A nanobody against a Paenibacillaceae S-layer homology domain protein

The target was an S-layer homology domain-containing protein from Paenibacillaceae, possibly a single domain of it: MSITRAELAMMGAKAVGATITLVTTTGFADDSEIPAWARSAIFSIKELGILKGRSHNIFAPQATATRAEAITLIMNLIQAK

The starting design was a nanobody of 124 residues: QVQLVESGGGLVQAGGSLRLSCAASGRTFSTFAMGWFRQAPGKEREFVAAILLRFDVPYYADSVKGRFTISRDNAKNTVYLQMNSLKPEDTAVYYCAARTSPDGDFTTEDYDYWGQGTQVTVSS

Modelled complex:
């Protein structure tokens, strides 16, 4: 099964139960590539330390999420709760 | 194609609470997000809260964070806005809105369907 990194971020935001307010930027270098429907959730889970960017401060929203990234997100969710 | 009916508005004293409901009917299966906007006299309609139905993720305007909670009843195609710690500046007509497309942002232009609105008045 294949999901994008933006979709993985939404699953993380749901799982942590974060209260998400709208932001205009995420702070990632590729902010303009981040879909509007994911932007605020990605910012929230980045600030919570649950999901991190890739090298060079790139989020890569349309890239396929790796199994390692999904496992890391799950482990971070356990610690954040 | 989607009809939205709000209820639950009224007059309440500052510090009080109200719960708004929005019942959706019609072709609701393709709806991406539902939410609430409000418009005070002489002001532009502004975003209050939305929930992305696929992900069940709620979003809030900064002015209502911590006081308002958006939720949904999966079985009834109904979205709720629980409004606590109400302030006179929350006085407005509250509109339920729905969108089918994930494109765009949380502005009024990105929502396809609107209810007729319900008045919320918070007295000091």
């Amino acid at each position: 099964m294949s999901i994008t990194r933006a979709e993985l971020a939404m699953m993380g935001a749901k799982a942590v139960g974060a209260t998400i307010t709208l932001v205009t930027t995420t702070g990632f270098a590729d902010d303009s590539e981040i879909p509007a429907w994911a932007r605020s959730a990605i910012f929230s889970i980045k600030e919570l330390g649950i999901l991190k960017g890739r090298s060079h401060n790139i989020f890569a929203p349309q890239a396929t999420a790796t199994r390692a990234e999904a496992i890391t997100l799950i482990m971070n969710l356990i610690q954040a709760k | 194609q989607v009809q939205l009916v709000e209820s639950g508005g009224g007059l309440v004293q500052a510090g009080g609470s109200l719960r708004l409901s929005c019942a959706a009917s019609g072709r609701t299966f393709s709806t991406f997000a539902m939410g609430w906007f409000r418009q005070a006299p002489g002001k532009e309609r502004e975003f209050v809260a939305a929930i992305l139905l696929r992900f069940d993720v709620p979003y809030y305007a900064d002015s209502v964070k911590g006081r308002f909670t958006i939720s949904r009843d999966n079985a009834k195609n109904t979205v709720y806005l629980q409004m606590n710690s109400l302030k006179p500046e929350d006085t407005a007509v509250y509109y339920c809105a729905a969108r089918t497309s994930p494109d765009g942002d949380f502005t009024t232009e990105d929502y396809d369907y609107w209810g007729q609105g319900t008045q919320v008045t918070v007295s000091s």

The site comprised the target's E7, M10, M11, K14, A36, W37, R39 and S40, in helices, and a loop stretch from T19 to L22. Numbering runs sequentially along each chain and follows no antibody scheme. Every structure here was modelled, and each mutation's effect on binding was computed rather than measured.

In the starting model, the nanobody's CDR2 lay over the target's M10, K14 and W37, with salt bridges from binder R54 to target E7 and from binder D56 to target K14. F32 in CDR1 also rested on the target's W37, while framework residues and F106 in CDR3 met the target loop. Each variant was compared with its parent, the best design up to that point.

The first variant, F55W/Y59N in CDR2, ranked lower than the starting design. The binder's F55 had lain against the target's M10 and W37. Its Y59 had touched the target's M10, I20, L22 and S40 and hydrogen-bonded to the backbone of W37. The variant could not be placed reliably, so its contacts are unknown. A bulkier ring at 55 or a small polar amide at 59 could each have disturbed this greasy surface.

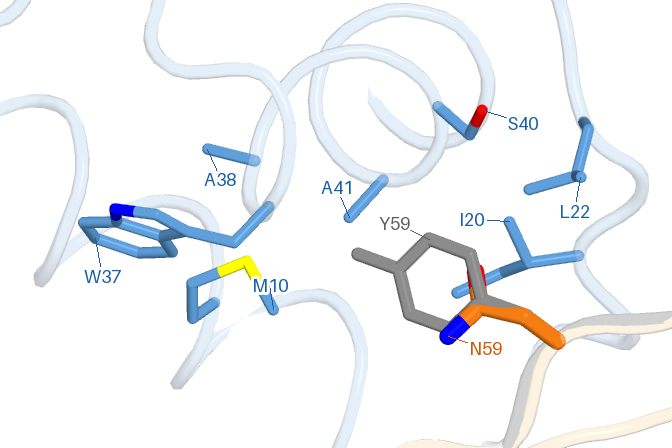
Y59N laid onto the parent's pose near the target's M10, I20, L22 and W37, with the old side chain gray, the new one orange and target residues blue. Each close-up shows one of several predicted models, with close polar atoms joined by dashes; some don't hold up in repeat predictions, and the text doesn't count them.

P102R, in CDR3, was predicted to destabilize the complex. The proline had only grazed the target's W37, and no dependable pose emerged with arginine. So faint a contact does little to explain the loss, although removing a proline can loosen a loop.

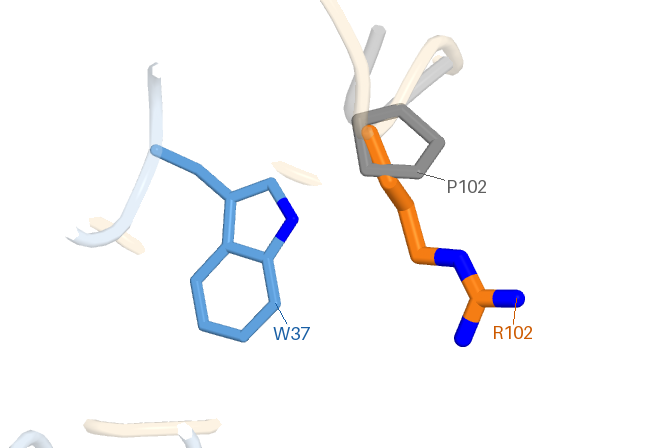
P102R laid onto the parent's pose beside the target's W37.

With F55W alone, predicted binding was reduced, and the model did not settle on a clear arrangement. Tryptophan is aromatic like phenylalanine but larger, and it may have fitted poorly against the target's M10 and W37 in this parent. The Y59N mutation was therefore not needed to produce a loss.

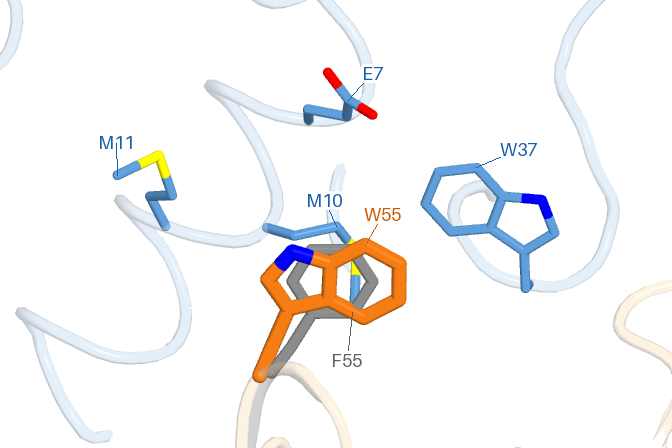
F55W with the target's E7, M10, M11 and W37.

The CDR2 pair D56G/Y59F also ranked lower. Glycine removed the carboxylate that had paired with the target's K14, while phenylalanine kept the ring at 59 but lacked its hydrogen-bonding hydroxyl. The pose was uncertain, and the cost cannot be divided between the two mutations.

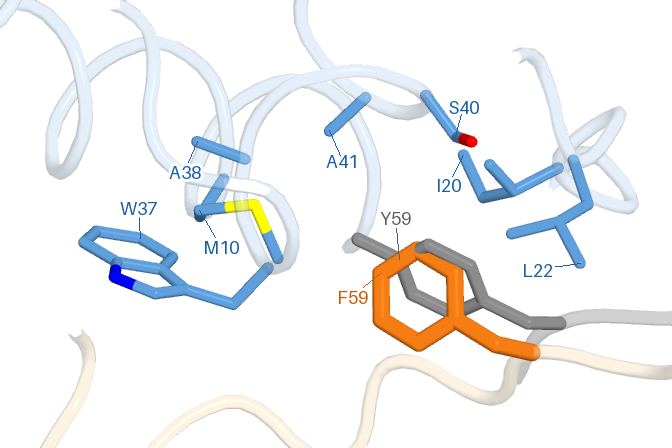
Y59F among the target's M10, I20, L22, W37 and S40.

P102Y reduced predicted binding. An aromatic ring might in principle stack on the target's W37, which the proline merely brushed, but there was no trustworthy pose to show this. Two quite different replacements had now fared worse, suggesting that the starting design benefited from proline's rigidity here.

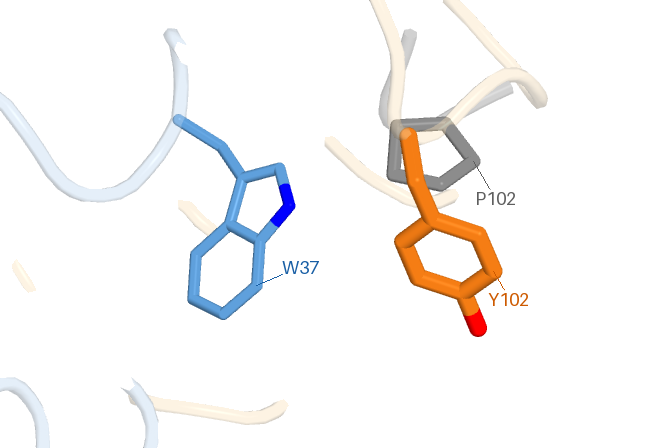
P102Y laid onto the parent's pose next to the target's W37.

F55P was predicted to destabilize the complex and left the binder's placement unresolved. Proline cannot supply the broad face that phenylalanine presented to the target's M10 and W37, and it restricts the backbone. Either effect could have harmed CDR2.

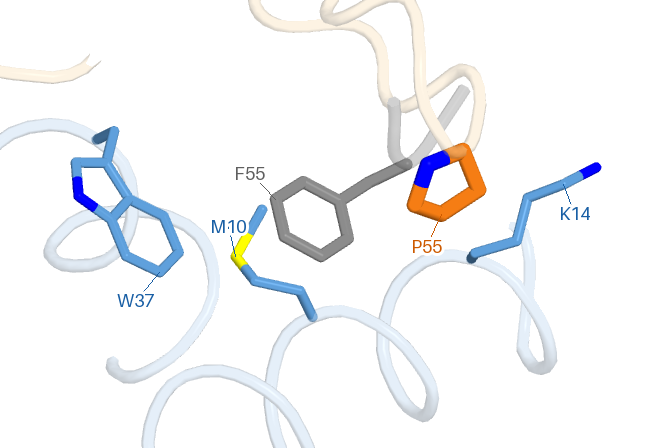
F55P laid onto the parent's pose near the target's M10, K14 and W37.

Y59V improved predicted binding and became the new parent. Valine kept the contacts with the target's I20 and L22, while giving up those with M10 and S40 and the hydrogen bond to the W37 backbone. A compact hydrophobic side chain suits those two aliphatic loop residues, and removing the tyrosine's bulk may have let the binder seat better. Consistent with this, the binder's F55 now also reached the target's E7, F106 reached W37, and D105 formed a salt bridge with R39.

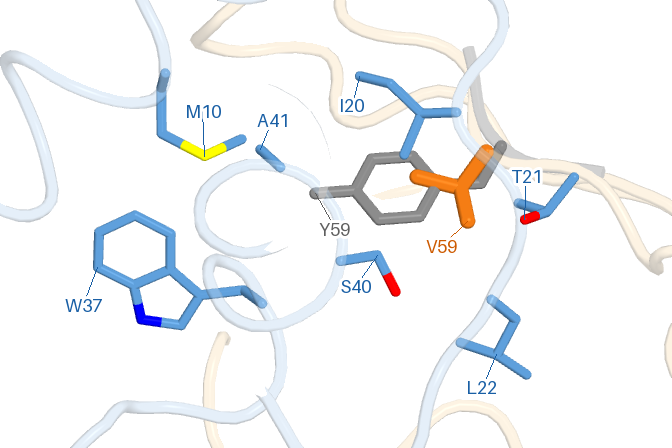
Y59V with the target's I20, L22 and neighbors including M10 and W37.

On this parent, R54Q in CDR2 ranked far lower. Arginine had formed a salt bridge with the target's E7. Glutamine can donate hydrogen bonds but is shorter and uncharged, so loss of the ion pair is the likely cause, though the variant gave no reliable pose to confirm it.

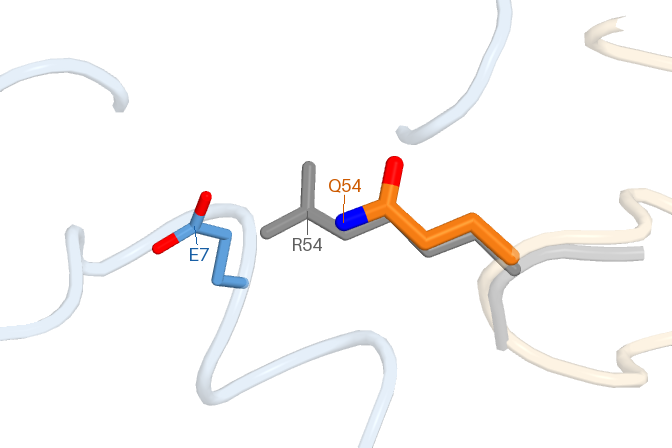
R54Q beside the target's E7.

T31I/P102R, spanning CDR1 and CDR3, was predicted to destabilize the complex greatly. The binder's T31 had made no persistent contact with the target, and P102 only skimmed the target's W37. The variant's placement was uncertain, and the old contacts do not explain so large a drop or show which mutation caused it.

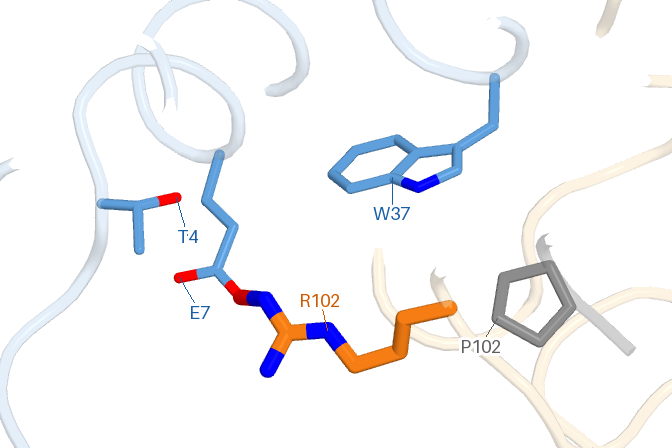
P102R with the target's T4, E7 and W37.

Predicted binding fell sharply with F55R. In the parent, the phenylalanine lay against the target's E7, M10 and W37. Arginine could conceivably have paired with E7, but no convincing pose was found. A flexible, charged side chain was probably a poor substitute for a ring covering methionine and tryptophan.

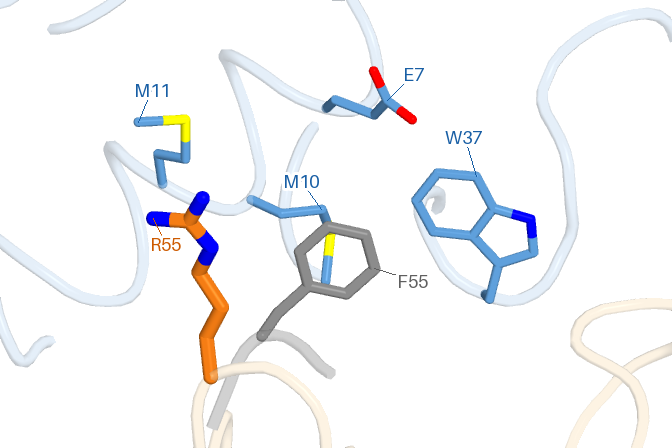
F55R laid onto the parent's pose near the target's E7, M10, M11 and W37.

D105E, in CDR3, was predicted to stabilize the complex and was carried forward alongside Y59V. Both aspartate and glutamate formed a salt bridge with the target's R39, so the partner did not change. Glutamate's extra methylene may have let the charges meet with less strain, a difference that contacts alone would not reveal.

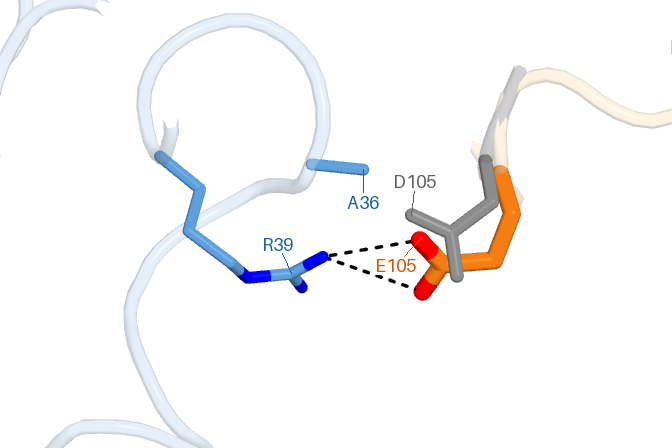
D105E with the target's A36 and R39.

The CDR2 variant R54P/P58I ranked far below this parent and could not be positioned with confidence. It removed the arginine that paired with the target's E7 and replaced a proline that lightly touched the target's I20. Losing the salt bridge would fit the R54Q result, but adding one proline and removing another could also have reshaped the loop.

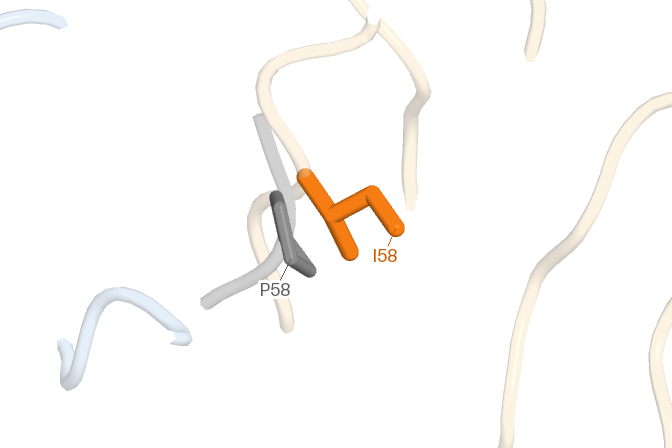
P58I, with no target residue near enough to be drawn.

D56G/F106S greatly reduced predicted binding. In CDR2, D56 had leaned against the target's K14, making both a salt bridge and a backbone hydrogen bond with it. In CDR3, F106 had covered the target's L22 and W37. Glycine and serine offer neither the charge nor the hydrophobic bulk, and the pose became indeterminate. Either loss could matter, since neither mutation was tested alone.

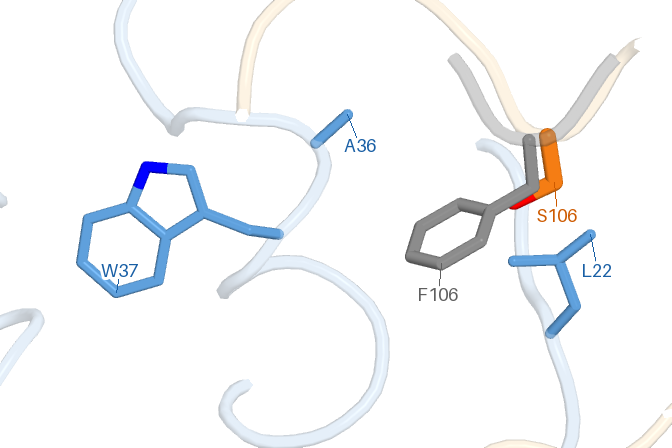
F106S laid onto the parent's pose near the target's L22, A36 and W37.

L52I/F55W, in CDR2, ranked higher and became the parent, retaining Y59V and D105E. Leucine at 52 had touched only the target's W37, whereas isoleucine reached M10 as well. Tryptophan at 55 met the target's E7, M10 and W37, as phenylalanine had. Together they may have filled this hydrophobic patch more snugly. F55W alone had lowered predicted binding in the starting design, so its effect may depend on its neighbors, or L52I may have supplied the gain. The variants do not separate these possibilities.

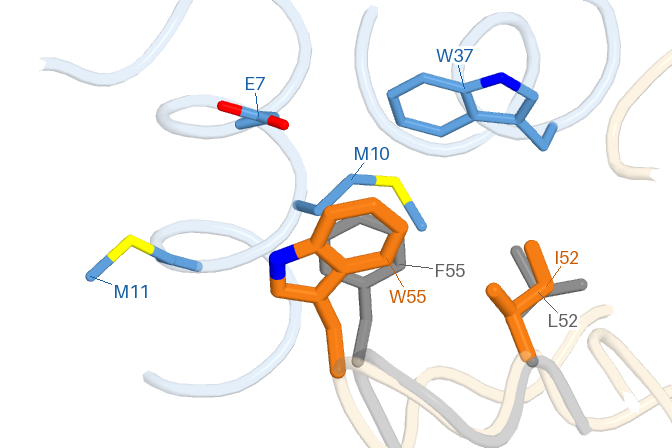
F55W and L52I against the target's E7, M10, M11 and W37.

R54D was predicted to destabilize the complex severely. The salt bridge with the target's E7 disappeared, and the aspartate made no lasting contact with the target. Elsewhere the binder's P102 settled against the target's W37, which evidently did not compensate. Aspartate is short and shares the charge of E7, and every replacement tried at 54 had removed the positive charge, which points to the ion pair as important.

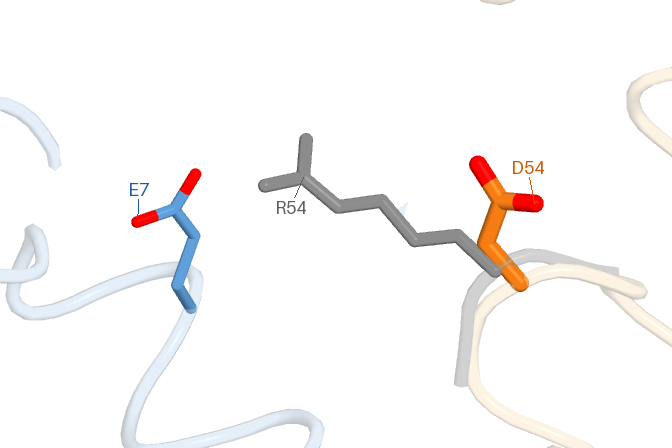
R54D opposite the target's E7.

P102R, tried on this parent, left predicted binding essentially unchanged and was not kept. Arginine lay against the target's W37, where proline had made only a glancing contact, but this brought no clear benefit. The same mutation had ranked lower in the starting design, so any need for proline seems to depend on the rest of the interface.

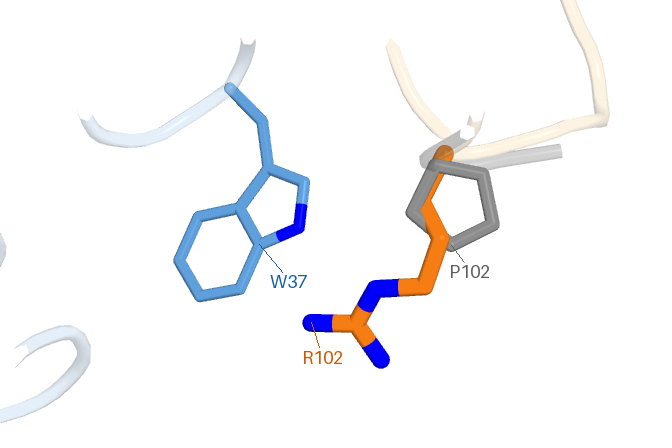
P102R alongside the target's W37.

T108P, in CDR3, ranked about level with the parent and was not adopted. Neither threonine nor proline made a consistent contact with the target, and the loop apparently tolerated the stiffer residue.

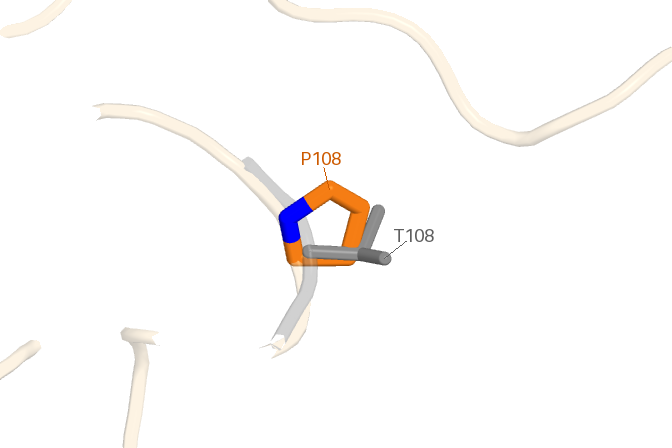
T108P, with no target residue within drawing range.

With G104A, also in CDR3, predicted binding was reduced, and the parent was retained. Glycine and alanine both only brushed the target's A36, so the contacts do not account for the result. The loop may need a backbone conformation that glycine adopts more easily.

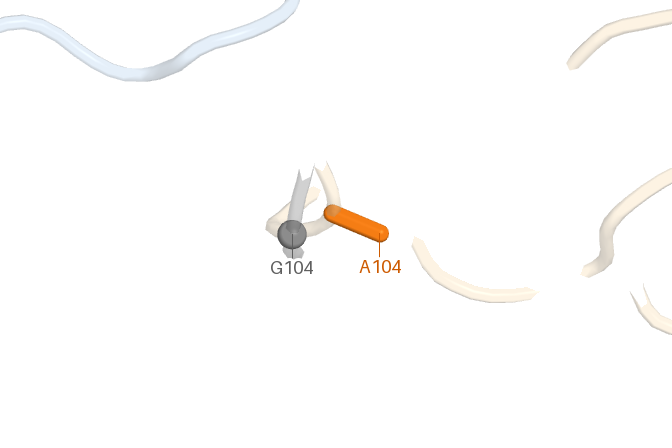
G104A, with no target residue close enough to appear.

The best design overall carried L52I/F55W/Y59V/D105E. It ranked far higher than the start, and its interface was predicted with confidence. Its sequence was: QVQLVESGGGLVQAGGSLRLSCAASGRTFSTFAMGWFRQAPGKEREFVAAIILRWDVPVYADSVKGRFTISRDNAKNTVYLQMNSLKPEDTAVYYCAARTSPDGEFTTEDYDYWGQGTQVTVSS

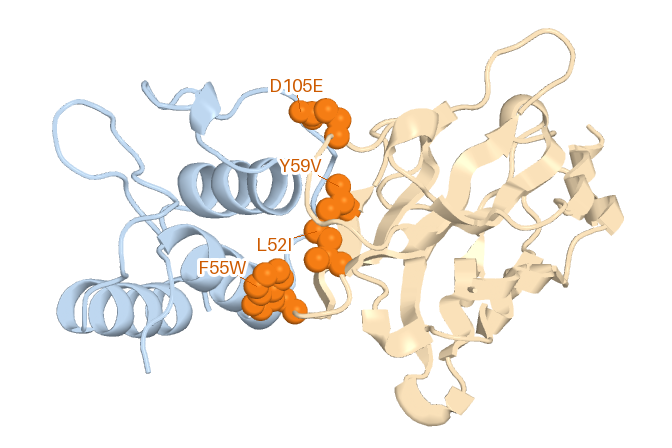
The final complex, with the target pale blue, the binder pale orange and the side chains that differ from the start as orange spheres.

For this target, the predictions favor hydrophobic cover over M10 and W37. The binder's F32, I52, W55 and F106 surrounded W37, while I52, W55 and V57 met M10. Position 55 did best with an aromatic ring, though tryptophan was favored only together with I52 in a design already carrying V59 and E105. Against the target's I20 and L22, a compact valine at 59 was preferred to tyrosine. That target loop was also held by the binder's F47, F106 and K65, and by backbone hydrogen bonds from Y60.

Around this core, the predictions favor complementary charges: arginine at 54 for the target's E7, glutamate at 105 for its R39 and, on evidence from paired mutations only, aspartate at 56 for its K14. They argue against removing or reversing the charge at 54, putting proline or arginine at 55, stripping the side chains at 56 and 106 together, or replacing glycine with alanine at 104. The substitutions tried at 102 and 108 offered no predicted gain.